The target is a putative transmembrane protein from Alphaproteobacteria, possibly just one domain of it: MLSALNTARRSDGQGPLVISESLCRAALSHARDLAGQGLVGHRGTDGSTPAMRAPRTGFDGRVLGEVVARAPDHEVSVLRDWLDQPESRAVLLDPQARQMGVARHVTPDGMGWWVLLVGTGGDQG

The starting binder is a nanobody, numbered sequentially along its chain: QVQLVESGGGLVQAGGTLKLSCAASGSISGFDGMAWYRQAPGKQRELVASIYSNDNTYYADSVKGRFTISKDNAENTLYLRMNSLKPEDTAVYYCKADRMTGSRSSGYWGQGTQVTVSS

This is the structural model for those sequences.
Amino acid sequence: MLSALNTARRSDGQGPLVISESLCRAALSHARDLAGQGLVGHRGTDGSTPAMRAPRTGFDGRVLGEVVARAPDHEVSVLRDWLDQPESRAVLLDPQARQMGVARHVTPDGMGWWVLLVGTGGDQG
Amino acid sequence: QVQLVESGGGLVQAGGTLKLSCAASGSISGFDGMAWYRQAPGKQRELVASIYSNDNTYYADSVKGRFTISKDNAENTLYLRMNSLKPEDTAVYYCKADRMTGSRSSGYWGQGTQVTVSS
């Protein structure tokens, strides 16, 4: 995921992202929440937003956006689908973004629940 | 755009109580969530408590049972009542508001108010 996204970002004239472990943990937590809800969206079952969830796992930067998907597909197909949709593309190609976290949760029926977060100013300290 | 101003900080003895306020320059009913953060010298800024548009709350483990977050939409103000204060609670406390537009987040921060808890 990271390498393919950074290739797309470079082609758009943007700087590369680095992995944030805290954003990955926040992404995984939300992917599991989405699977429990049976739908895709940015709100947790408790009413939380991505920017309010990320600090729970220690991310100390600013969350810029989140993209979500429900798909059994390989990560390349999921990224391609996100880049083909204007709202998701704008999140992934945000010029201010510096860090990302991504997670997939697979349910017993083989369905993947994908969450990717982008942020800036994280991992300071 | 939106300005957030914290107040109510100060010096207090361990075991004491403080109530922080965060006054917004505009309506708070349009935010998707609001929160209090704190930062002690030399430490990472950390989440203290959050309140969401559905009025559900979240508290960091270190403050559960001692701190209470609330908001007043009519007064456009966020509150943090802090009971049983400890020296470890000494920090600058920051108010934050979050708004989502589609898949993007916008955050608004106050300038902070100092809380000092003496032993």

The site on the target comprises a loop running through H42, R43 and D46 to T49, a helix carrying A51, M52, P55 and R56, a strand from R62 to E66, and a second helix bearing E87. The nanobody's CDR1 and CDR2 face the loop and first helix, its framework residues Y37 and L47 rest on target P55, and CDR3 pairs backbone to backbone with the strand. All structures and changes in binding here are predictions, not measurements. Each design is compared with the template, the best sequence so far.

The first design changes S to A at position 103, in CDR3, and is expected to reduce affinity. Serine hydrogen-bonds to target H42 and E87. Alanine keeps the backbone bonds to target E66 and E87 but loses the side-chain bonds and the packing on H42, which probably accounts for the drop.

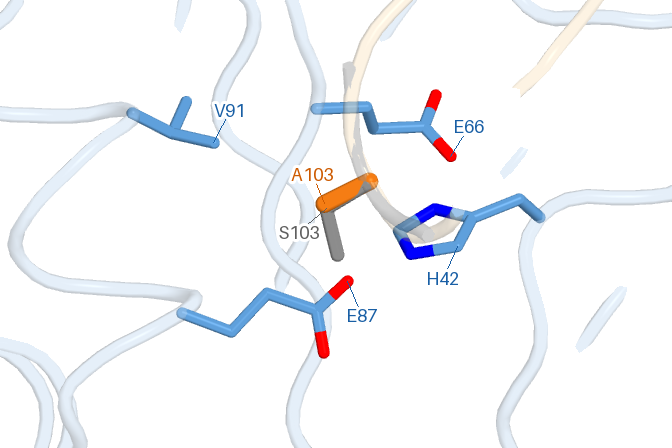
S to A at position 103 near target H42, E66 and E87, with the old side chain gray, the new one orange and target residues blue. Dashes in these pictures mark polar contacts in a single prediction; a bond that most other predictions lack is treated as absent in the text.

The next design combines N to G at position 56, S to H at 103, R to P at 104 and S to V at 105. A large reduction in affinity is expected, and no reliable pose emerges. In the template, binder N56 and R104 hydrogen-bond to the backbone of target D46 and A90, respectively. Glycine and proline cannot make such side-chain bonds, but no single substitution can be blamed.

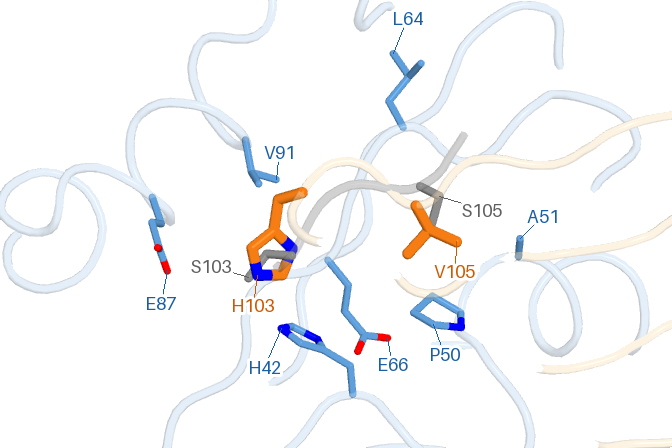
S to H at position 103 and S to V at 105, with target H42, L64, E66 and E87.

Changing S to T at position 50, Y to V at 52, Y to W at 58 and R to V at 104 is also expected to reduce affinity sharply, with no dependable placement of the binder. Its Y52 normally lies across target D46, G47, S48 and M52 and hydrogen-bonds to R56. Valine lacks both the reach and the hydroxyl, a plausible cost, though the other substitutions may contribute.

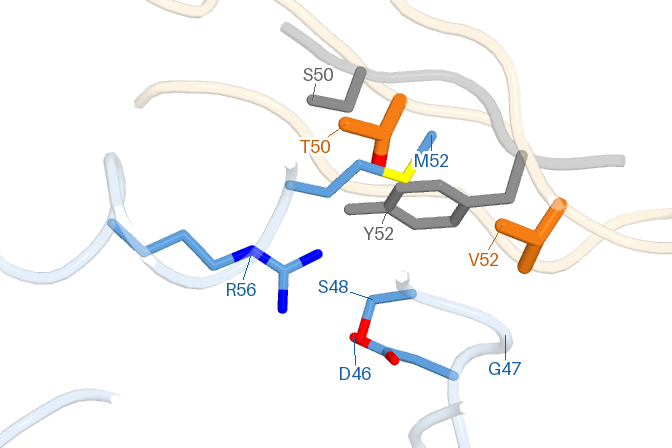
Y to V at position 52 and S to T at 50, beside target D46, G47, S48, M52 and R56.

On its own, S to H at position 103 is expected to enhance affinity, and this design becomes the template. Histidine gives up the hydrogen bonds to target E87 but still packs on it, bonds to and packs on H42, and keeps the backbone pairing with E66. The ring may fill this space better than serine while preserving the H42 interaction that alanine lost.

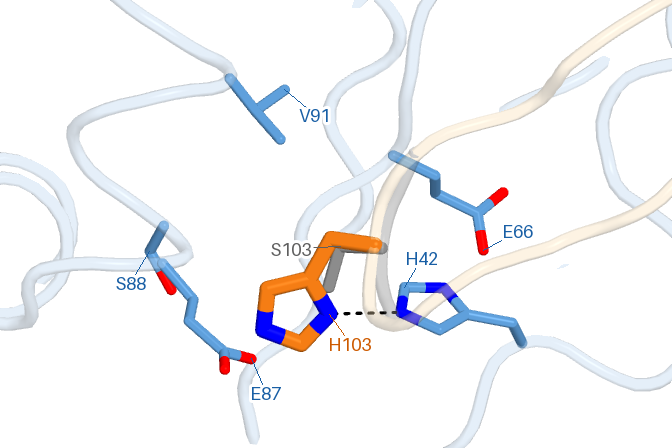
S to H at position 103, among target H42, E66, E87 and S88.

With S to T at position 105, expected affinity is essentially unchanged. The backbone bond to target L64 persists, and threonine adds packing on A51 and a hydrogen bond to the V63 backbone. A branched residue evidently fits, but the added contacts bring no clear gain, so serine stays.

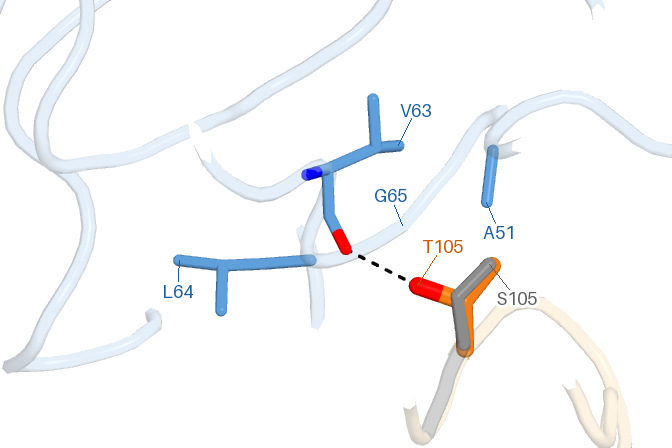
S to T at position 105, next to target A51, V63 and L64.

In CDR2, Y to E at position 58 is expected to reduce affinity greatly. Tyrosine packs on target R56, and although glutamate might seem a natural partner for arginine, it ends up near the like-charged target D46. Lost packing and repulsion probably both matter. Elsewhere, despite new contacts from CDR3, binder A35 and L47 leave target M52 and P55, and binder Q44 loses its hydrogen bond to D60.

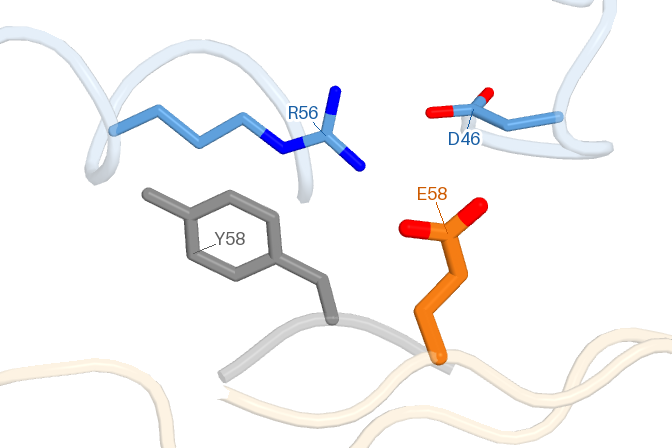
Y to E at position 58, with target D46 and R56.

In CDR1, M to F at position 34 is expected to leave affinity about the same, and is not kept. Either side chain only grazes target M52. Neighbouring binder A35 stops packing on M52, at no evident cost.

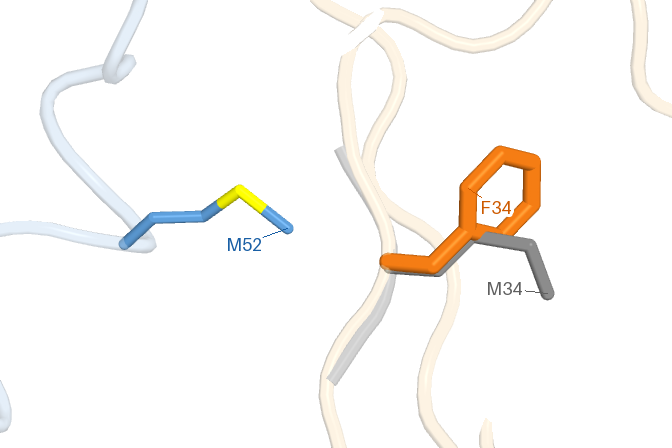
M to F at position 34, near target M52.

A design with D to Q at position 32, S to R at 53, Y to L at 58 and A to S at 97 is expected to reduce affinity severely and yields no trustworthy pose. Binder D32 and S53 normally hold target R43 through a salt bridge and a hydrogen bond. Removing the acid and introducing an arginine could turn attraction into repulsion, although the ring at 58 is lost too and the effects cannot be separated.

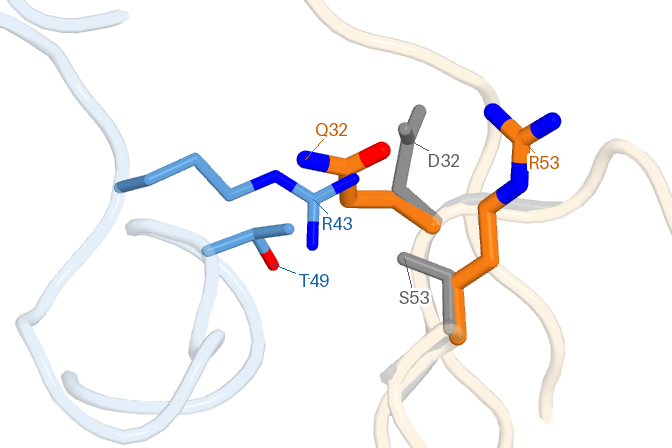
D to Q at position 32 and S to R at 53, laid onto the template's pose with target R43 and T49.

A steep reduction in affinity is likewise expected from Y to W at position 52, which leaves the pose uncertain. Tryptophan remains aromatic, but it is bulkier and lacks the hydroxyl that can bond to target R56. The surface along target D46 to S48 seems to suit tyrosine's particular shape and polarity.

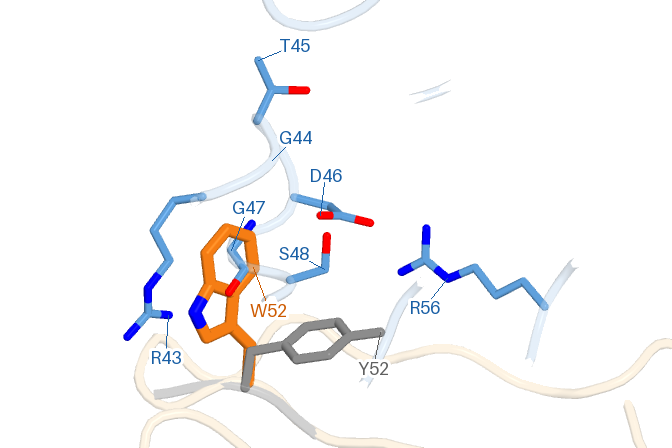
Y to W at position 52, laid onto the template's pose with target R43 to S48 and R56.

In CDR3, D to E at position 98 makes little difference to expected affinity. Aspartate hydrogen-bonds to target T49 and packs on M52, whereas glutamate drops the bond and packs on T49, A51 and M52. Binder A35 again leaves M52. The exchange appears roughly even, and aspartate remains.

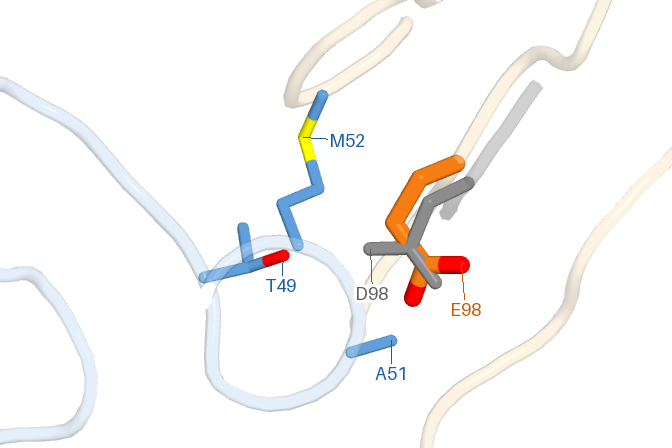
D to E at position 98, against target T49, A51 and M52.

Together, S to V at position 50, Y to F at 52, G to S at 102 and R to A at 104 are expected to reduce affinity. The binder adopts a different pose. Its F52 sits on target R43 and T49, without tyrosine's bond to R56. Binder R104 had contacted target A90 and formed a salt bridge with D94, while A104 lies by H42, E87 and S88. With the whole interface shifted, the cause cannot be assigned.

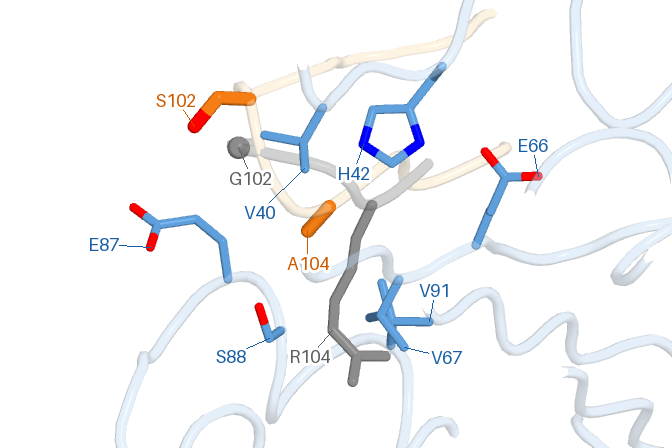
R to A at position 104 and G to S at 102, with the old binder laid onto the new pose near target H42, E87 and S88.

The next design has M to L at position 34, G to N at 102, H to N at 103 and R to M at 104, and is expected to reduce affinity substantially. Binder N103 retains the bonds to target H42 and E66, so those alone do not protect the design. Binder M104 packs on target L64 and V91 but gives up A90 and the D94 salt bridge. Losing that charge or the histidine ring could each contribute.

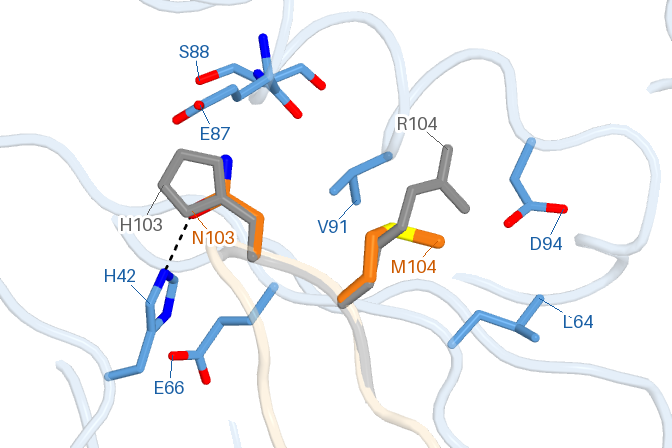
H to N at position 103 and R to M at 104, with target H42, L64, E66, V91 and D94.

Changing G to L at position 33, in CDR1, is expected to reduce affinity drastically, and no convincing complex is found. The glycine only brushes target M52. Leucine may have no room there, or the loop may need a backbone shape that glycine permits.

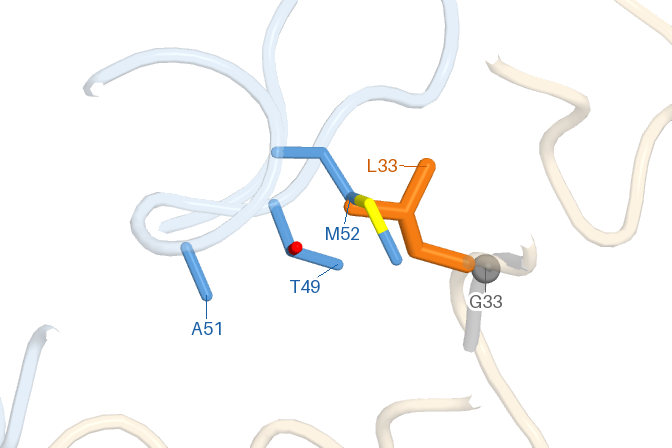
G to L at position 33, laid onto the template's pose beside target T49, A51 and M52.

In CDR3, R to Y at position 99 is expected to enhance affinity and is carried into the template. Neither residue makes a lasting contact with the target. Binder S105 gains packing on target V63, while binder D32 loses a backbone bond to R43. These shifts do not explain the gain, which may come indirectly through the loop's shape or charge.

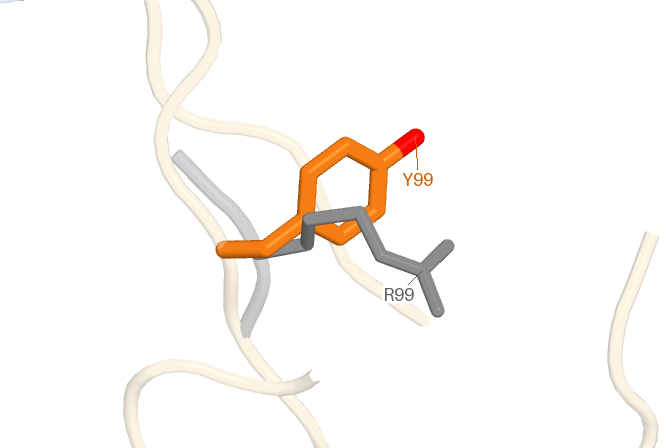
R to Y at position 99, with no target residue close enough to be drawn.

Combining K to N at position 96, T to E at 101, S to V at 105 and G to D at 107 is expected to enhance affinity further, and all four join the template. Binder V105 keeps the backbone bond to target L64 and extends its packing from V63 to A51 and L64, a nonpolar patch suited to valine. Binder D107 forms a new salt bridge with target R62. Binder N96 hardly reaches the target and E101 makes no persistent contact. The valine and aspartate offer the readiest explanation, but neither is tested alone.

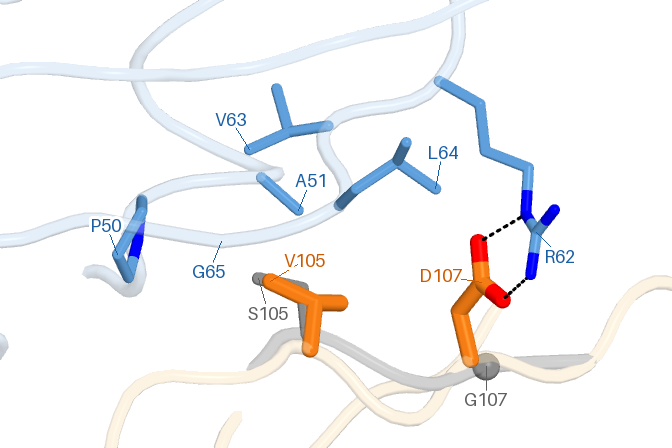
S to V at position 105 and G to D at 107, with target A51, R62, V63 and L64.

With D to Y at position 98, a large reduction in affinity is expected. Tyrosine loses the hydrogen bond to target T49 and packs on T49, A51 and M52. Glutamate did the same without penalty in an earlier template, so the ring's bulk or the missing charge is the likelier cause.

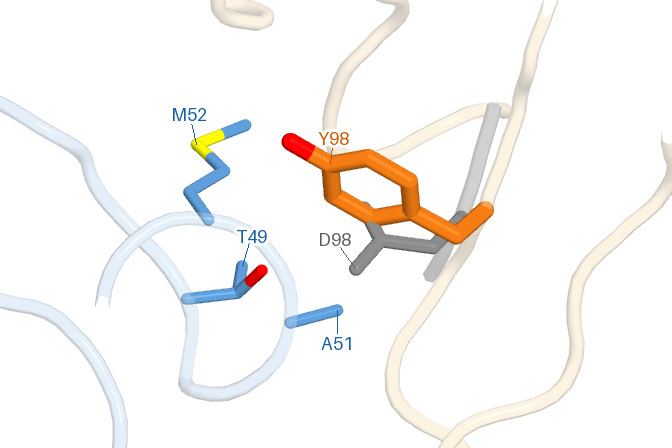
D to Y at position 98, against target T49, A51 and M52.

Changing N to W at position 96 is expected to reduce affinity heavily. Where asparagine only skims target M52, tryptophan packs on A51 and M52, and binder A35 loses its contact with M52. That loss was tolerated before, so crowding of the helix by the large ring seems a better explanation.

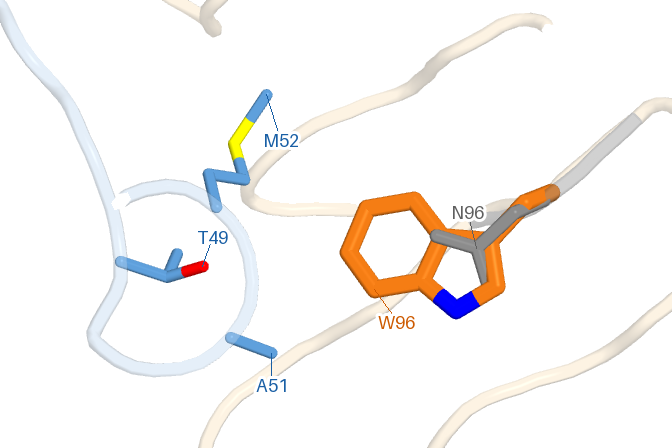
N to W at position 96, near target T49, A51 and M52.

The best design overall carries N96, Y99, E101, H103, V105 and D107. It has a confidently modelled interface and is expected to enhance affinity greatly over the start: QVQLVESGGGLVQAGGTLKLSCAASGSISGFDGMAWYRQAPGKQRELVASIYSNDNTYYADSVKGRFTISKDNAENTLYLRMNSLKPEDTAVYYCNADYMEGHRVSDYWGQGTQVTVSS

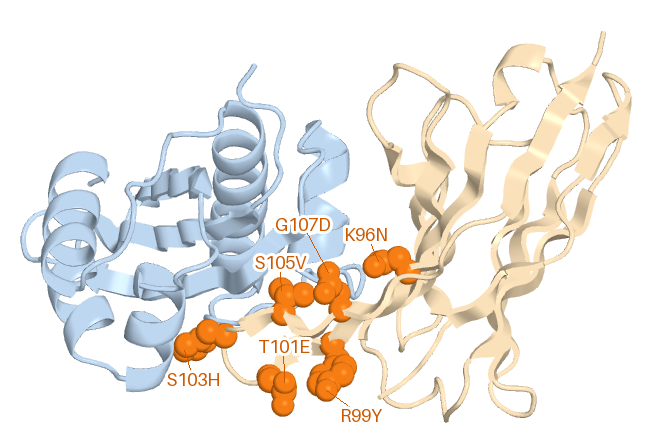
The final complex, with the target pale blue, the binder pale orange and side chains that differ from the start as orange spheres.

For this target, the predictions favor a CDR3 paired with the strand at L64 and E66, with histidine at binder position 103 against target H42 and E87. They favor tyrosine at 99 and, as part of a combined change, valine at 105 on the nonpolar patch and aspartate at 107 facing target R62. They also favor keeping binder Y52 and Y58 around target R56, D32 and S53 at target R43, glycine at 33, an acid at 98 beside target T49, and the framework contacts with target P55 and D60. What they disfavor is an acid at binder position 58, tryptophan at 52, alanine at 103, and bulky replacements at 33, 96 or 98, near target A51 and M52, where more contact does not mean better predicted binding.